The target is a glutaredoxin-like protein from Columba livia.

Target sequence: MVLCFLSRTLQLGRYSCSPLGRHLCSTSTNKPVLTLFTKKPCPLCDEAMEVLEPYKKRFVLQEVDITLPENSAWYDKYKYDIPVFHLNGKFLMKHQVDIQKFEDQLMKLELQDDGNQ

Starting nanobody, numbered sequentially along the chain: QVQLQESGGGLVQAGGSLRLSCAASGSSEKFFSMGWYRQAPGKQREFVAISINDPEVLAGSVKGRFTISRDNAKNTVYLQMNSLEPEDTAVYYCNVNDVDGEYWGQGTQVTVSA

All structures and binding effects described here came from computation rather than measurement.

The first mutant was F32->D, in CDR1, where the phenylalanine lay against target T35, W74 and G89. Computed binding went down sharply from that of the starting design, which remained the reference. No reliable pose emerged, probably because a short, charged side chain suited this largely nonpolar patch poorly.

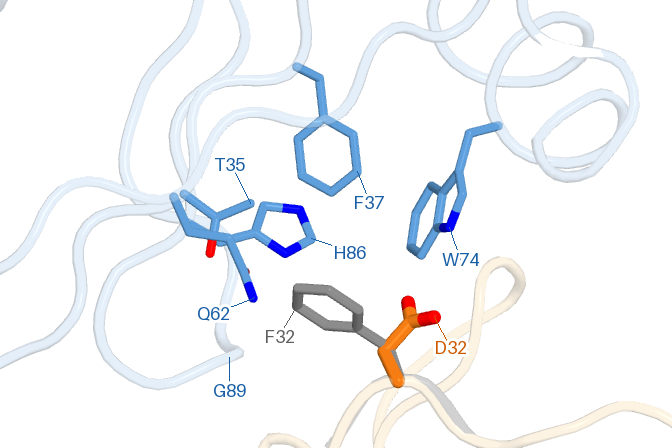
F32->D laid onto the earlier pose near target T35, W74 and G89, with the old side chain gray, the new one orange and target residues blue. In every panel, a dashed line is a polar contact in that particular model; the discussion ignores those that don't recur across predictions.

V57->S replaced a CDR2 valine that touched target V33. Predicted binding was improved, and this mutant became the reference. The serine hydrogen-bonded to the backbone of target K31, while binder Y37 and E102 gained packing against target K90. A small polar group able to reach the backbone was apparently worth more than the valine's nonpolar contact.

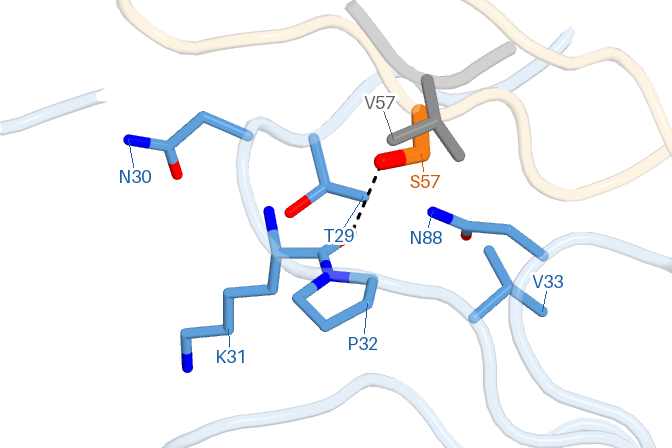
V57->S with target K31, P32 and V33.

In N53->Q + A59->R, both original CDR2 residues were peripheral: N53 grazed target S26, and A59 grazed target Q112 and D113. The pair was predicted to diminish binding greatly. The arginine reached target V33 and the K31 backbone, but the pose shifted and binder D54 lost its hydrogen bonds to target T27 and Q62. Accommodating the longer side chains may have cost more than it gained.

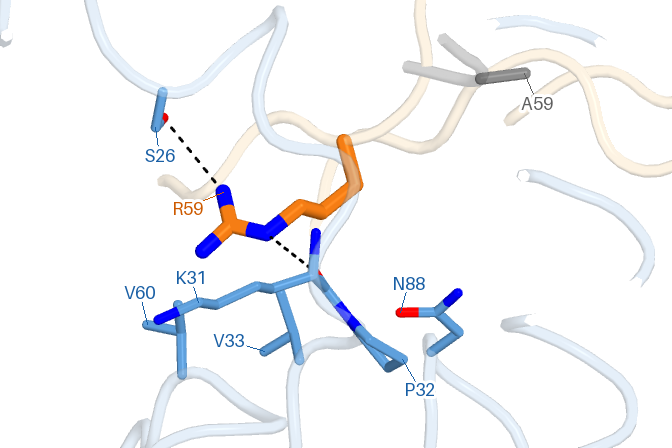
A59->R near target K31 and V33, with the old binder laid onto the new pose.

F32->Y + P55->I changed the ring resting on target T35, F37, W74 and G89, and the CDR2 proline against target V33, V60 and Q62. Computed binding went up substantially, making this the new reference. The tyrosine kept the ring's contacts and added hydrogen bonds to target T35 and H86. The isoleucine covered target V33 and Q62, and binder N53 now bonded to Q62, although binder D54 gave up some hydrogen bonds. Either the new hydroxyl or a loop freed from proline could have helped.

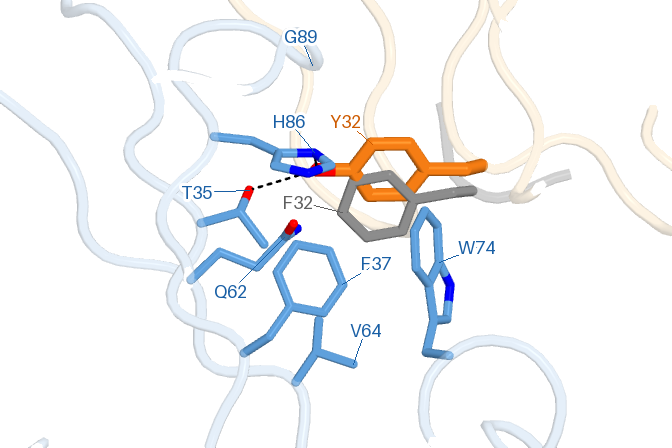
F32->Y with target T35, F37, W74, H86 and G89.

V99->P altered a CDR3 residue that sat on target A73, W74 and K77 and bonded to K77 through its backbone. Predicted binding was essentially unchanged, so the valine stayed. Proline lost the packing on K77 but preserved the rest, suggesting that another compact nonpolar residue could serve here.

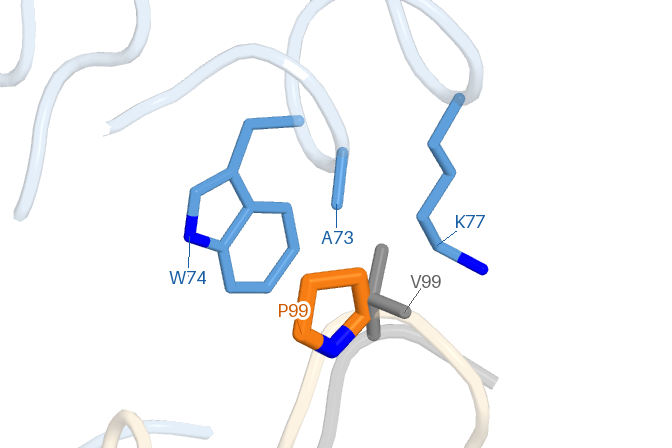
V99->P with target A73, W74 and K77.

Next came D54->N + I55->P. The aspartate paired backbone to backbone with target T27, and the isoleucine lay on target V33 and Q62. Predicted binding was strongly reduced. Proline reached the same two residues, but binder positions 54 and 56 both lost their pairing with T27, and binder N53 let go of Q62. Restoring proline may have distorted the loop, though the asparagine could share the blame.

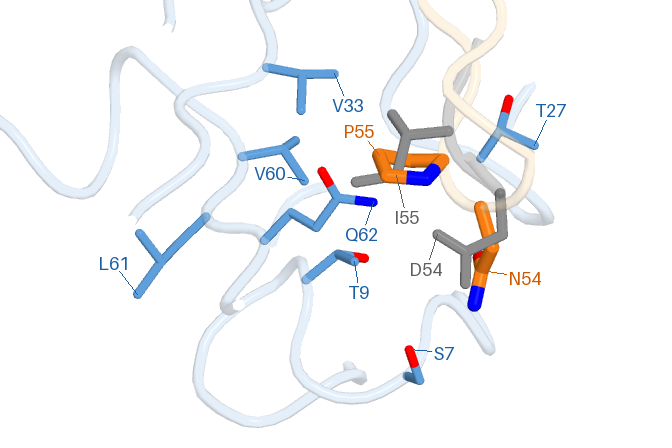
D54->N + I55->P with target T27, V33 and Q62.

E56->L + L58->Y involved two CDR2 residues whose backbones paired with the target's, E56 with T27 and T29, and L58 with T29. E56 also touched target S28. Computed binding hardly moved, and the reference stood. All of that pairing survived, which suggested that these positions worked mainly through their backbones.

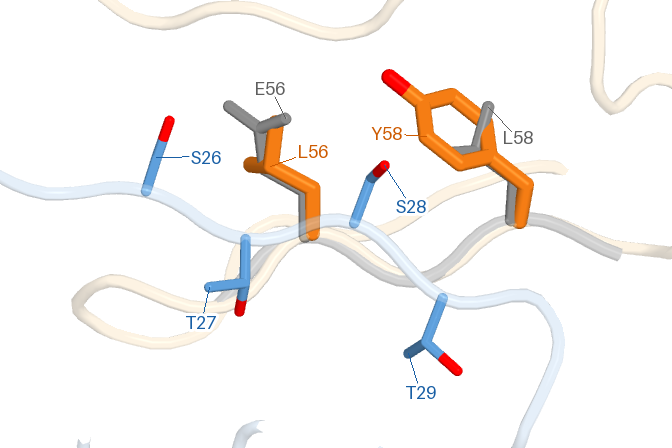
E56->L + L58->Y with target T27, S28 and T29.

Y32->L + I52->V replaced the tyrosine bonded to target T35 and H86, along with a CDR2 isoleucine against target V33 and N88. This combination was predicted to boost binding and was carried forward as the reference. Leucine made no hydrogen bonds but still packed against target F37, W74, H86 and G89. Valine kept the isoleucine's contacts, including a backbone bond to target Q62, while binder I55 gained target V60 and binder N97 gained target G89. The smaller pair perhaps seated more closely, and the tyrosine's bonds were evidently dispensable in this setting.

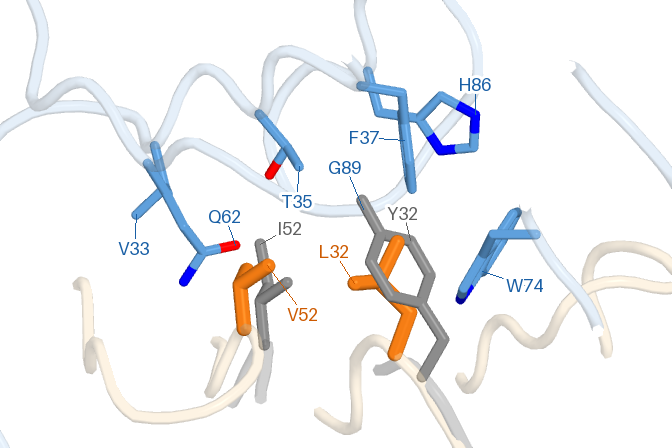
Y32->L + I52->V with target V33, F37, W74, H86 and G89.

In V52->T + E102->Y, the valine had rested on target V33 and N88, and the CDR3 glutamate had formed a salt bridge with target K90. Computed binding went down steeply. Threonine bonded to target Q62 but left V33 and N88, and tyrosine lay on target G89 and K90 without a charge to pair. Binder L32 also lost target H86 and G89. Weaker nonpolar packing and the missing salt bridge were both plausible causes.

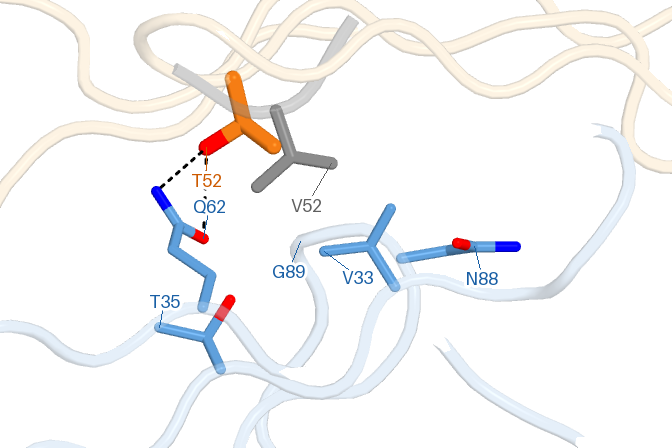
V52->T with target V33, Q62 and N88.

E56->P + V99->P changed the residue paired with target T27 and T29 and the one covering target A73, W74 and K77. A large reduction in predicted binding followed. Binder P99 retained the valine's contacts, but P56 made no lasting contact and the pose moved. Since V99->P alone had been neutral in an earlier reference, P56 was the likelier cause: proline lacks the amide hydrogen that backbone pairing uses.

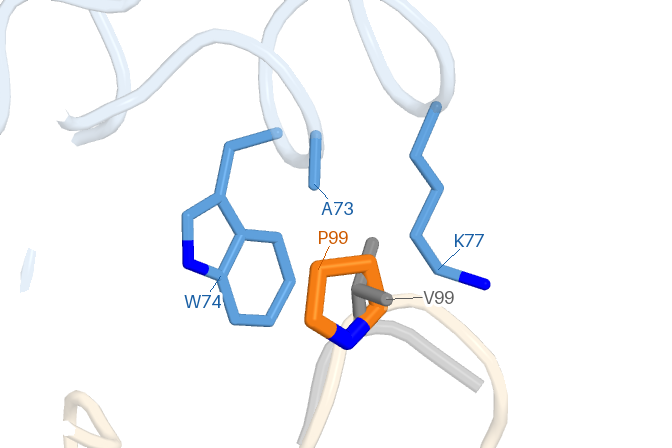
V99->P with target A73, W74 and K77.

I55->Y + N97->K replaced the isoleucine on target V33, V60 and Q62 and a CDR3 asparagine beside target G89. Predicted binding was severely reduced, and the complex could not be modelled with confidence. Tyrosine may have been too bulky, or the lysine may have been repelled by target K90, but no contacts were available to decide.

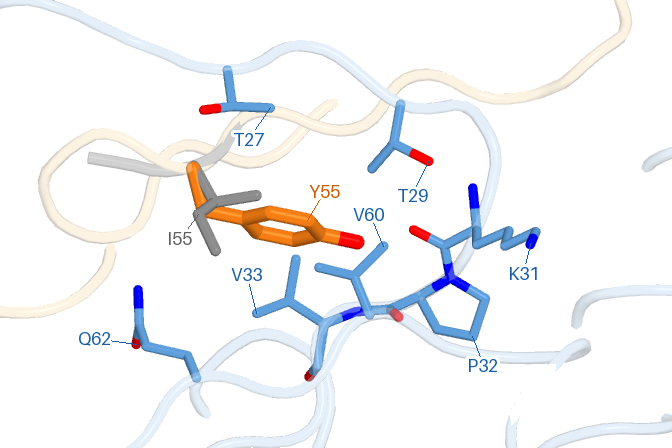
I55->Y laid onto the earlier pose near target V33, V60 and Q62.

I50->L + E102->Y altered a CDR2 contact with target N88 and the salt bridge to target K90. Computed binding went down by a wide margin. Leucine kept N88 and added target V33, but binder V52 lost N88, and binder L32 again lost target H86 and G89. Both mutants containing Y102 had fared badly, which cast suspicion on that replacement without isolating it.

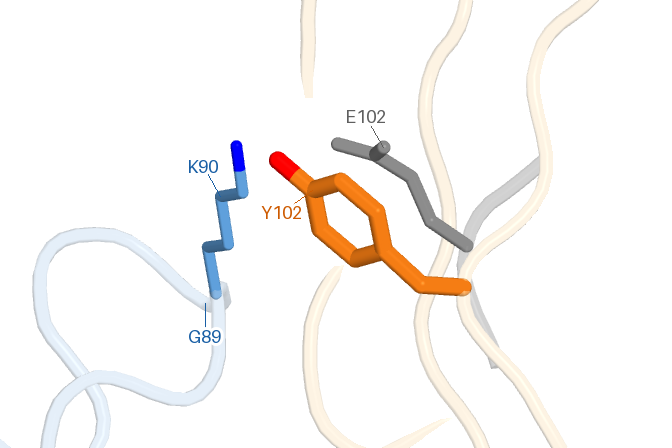
E102->Y with target G89 and K90.

S57->W + L58->H replaced the serine bonded to the target's K31 backbone and the leucine paired with target T29. The mutant was predicted to diminish binding. Tryptophan spread across target T29 through P32 and reached N88, L109 and D113, yet both original hydrogen-bonding interactions disappeared, as did binder F47's packing on target L109. Broader contact apparently could not make up for those losses.

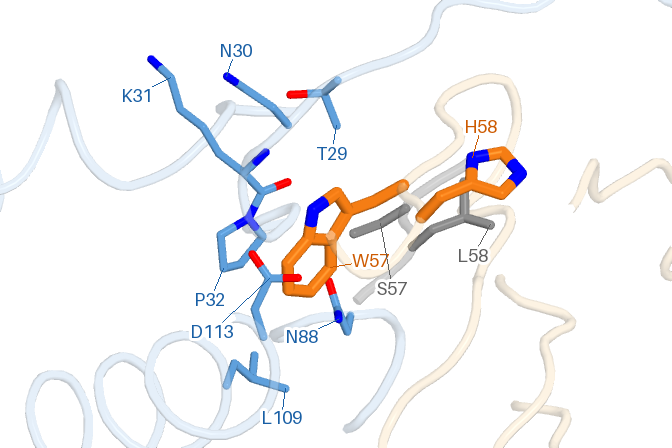
S57->W + L58->H with target T29, K31, N88, L109 and D113.

D98->N + E102->V removed two CDR3 acids, one just brushing target W74 and the other paired with target K90. Predicted binding was reduced. Asparagine remained marginal, valine found no stable partner, and binder L32 and V52 shed contacts. Losing the salt bridge, and the nearby packing with it, was a likely explanation.

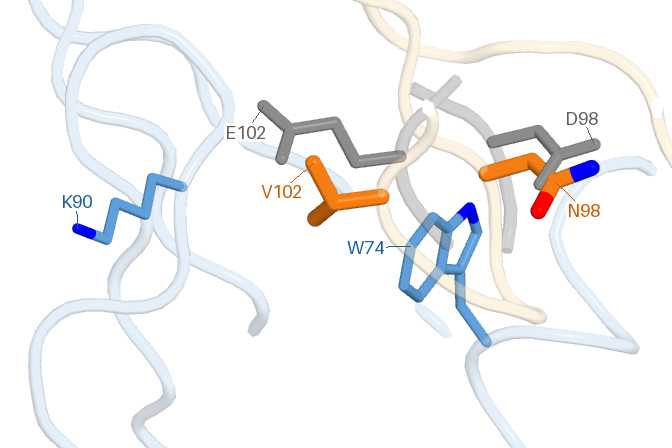
D98->N + E102->V with target W74 and K90.

E29->L + I50->Q changed a CDR1 glutamate that scarcely reached target A73 and the isoleucine against target N88. Computed binding went down drastically, leaving no dependable pose. Because E29 made so little contact, a polar side chain at binder position 50 seemed the likelier problem, though this remained untested alone.

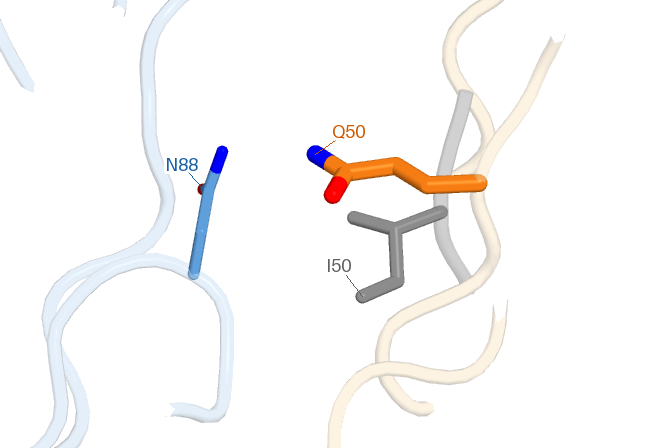
I50->Q with target N88.

In E56->K + N97->H, the glutamate had paired with target T27 and T29, and the asparagine had touched target G89. Predicted binding stayed about level, so the reference was retained. Lysine kept the backbone pairing with T29, and histidine packed against target G89 and K90. Binder E102 lost its salt bridge with no net penalty, perhaps because the histidine's contact compensated.

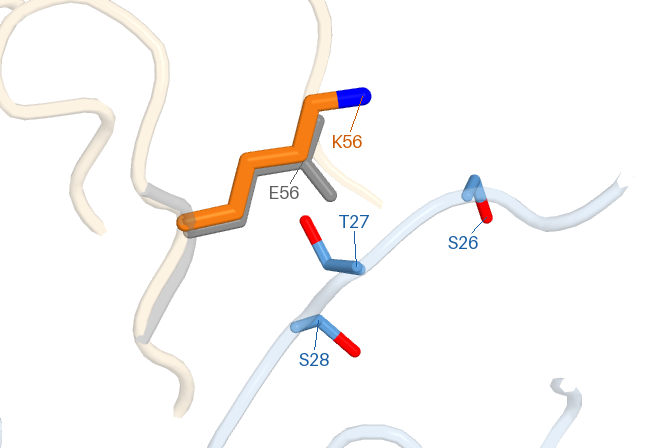
E56->K with target S26, T27 and S28.

The best design overall was the reference established by Y32->L + I52->V. Relative to the start it carried F32->L, I52->V, P55->I and V57->S, with greatly improved predicted binding and a confidently modelled interface.

Final sequence: QVQLQESGGGLVQAGGSLRLSCAASGSSEKFLSMGWYRQAPGKQREFVAISVNDIESLAGSVKGRFTISRDNAKNTVYLQMNSLEPEDTAVYYCNVNDVDGEYWGQGTQVTVSA

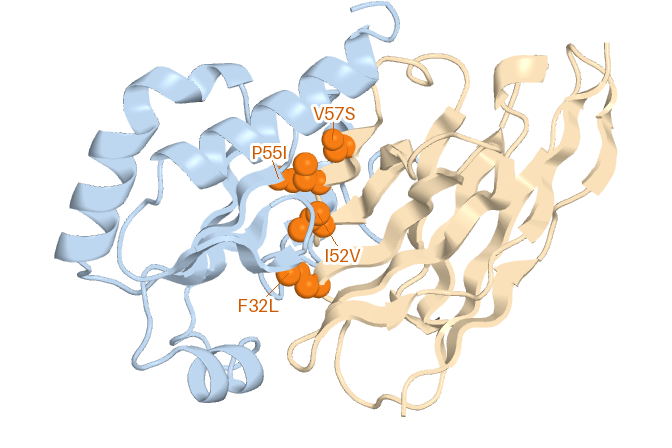
The final complex, with the target pale blue, the binder pale orange and side chains that differ from the start as orange spheres.

For this target, the predictions favor a hydrophobic residue at binder position 32, such as leucine, against target F37, W74, H86 and G89. They also favor branched nonpolar side chains at binder 50, 52 and 55, covering target N88, V33, V60 and Q62, and a compact nonpolar one at 99 beside target W74. The CDR2 backbone at 54, 56 and 58 should stay free to pair with target T27 and T29, while side chains at 56 and 58 can vary. A small polar serine at 57 suits the target's K31 backbone. Glutamate at 102 is the preferred partner for target K90, although its salt bridge was not indispensable. Framework E46, F47 and G60, never varied, complete the interface at target L109, Q112 and D113.

The predictions argue against aspartate at binder position 32. With less certainty, since these replacements came in pairs, they also disfavor proline at 55 or 56, polar residues at 50 or 52, aromatic bulk at 55, 57 or 102, and arginine at 59.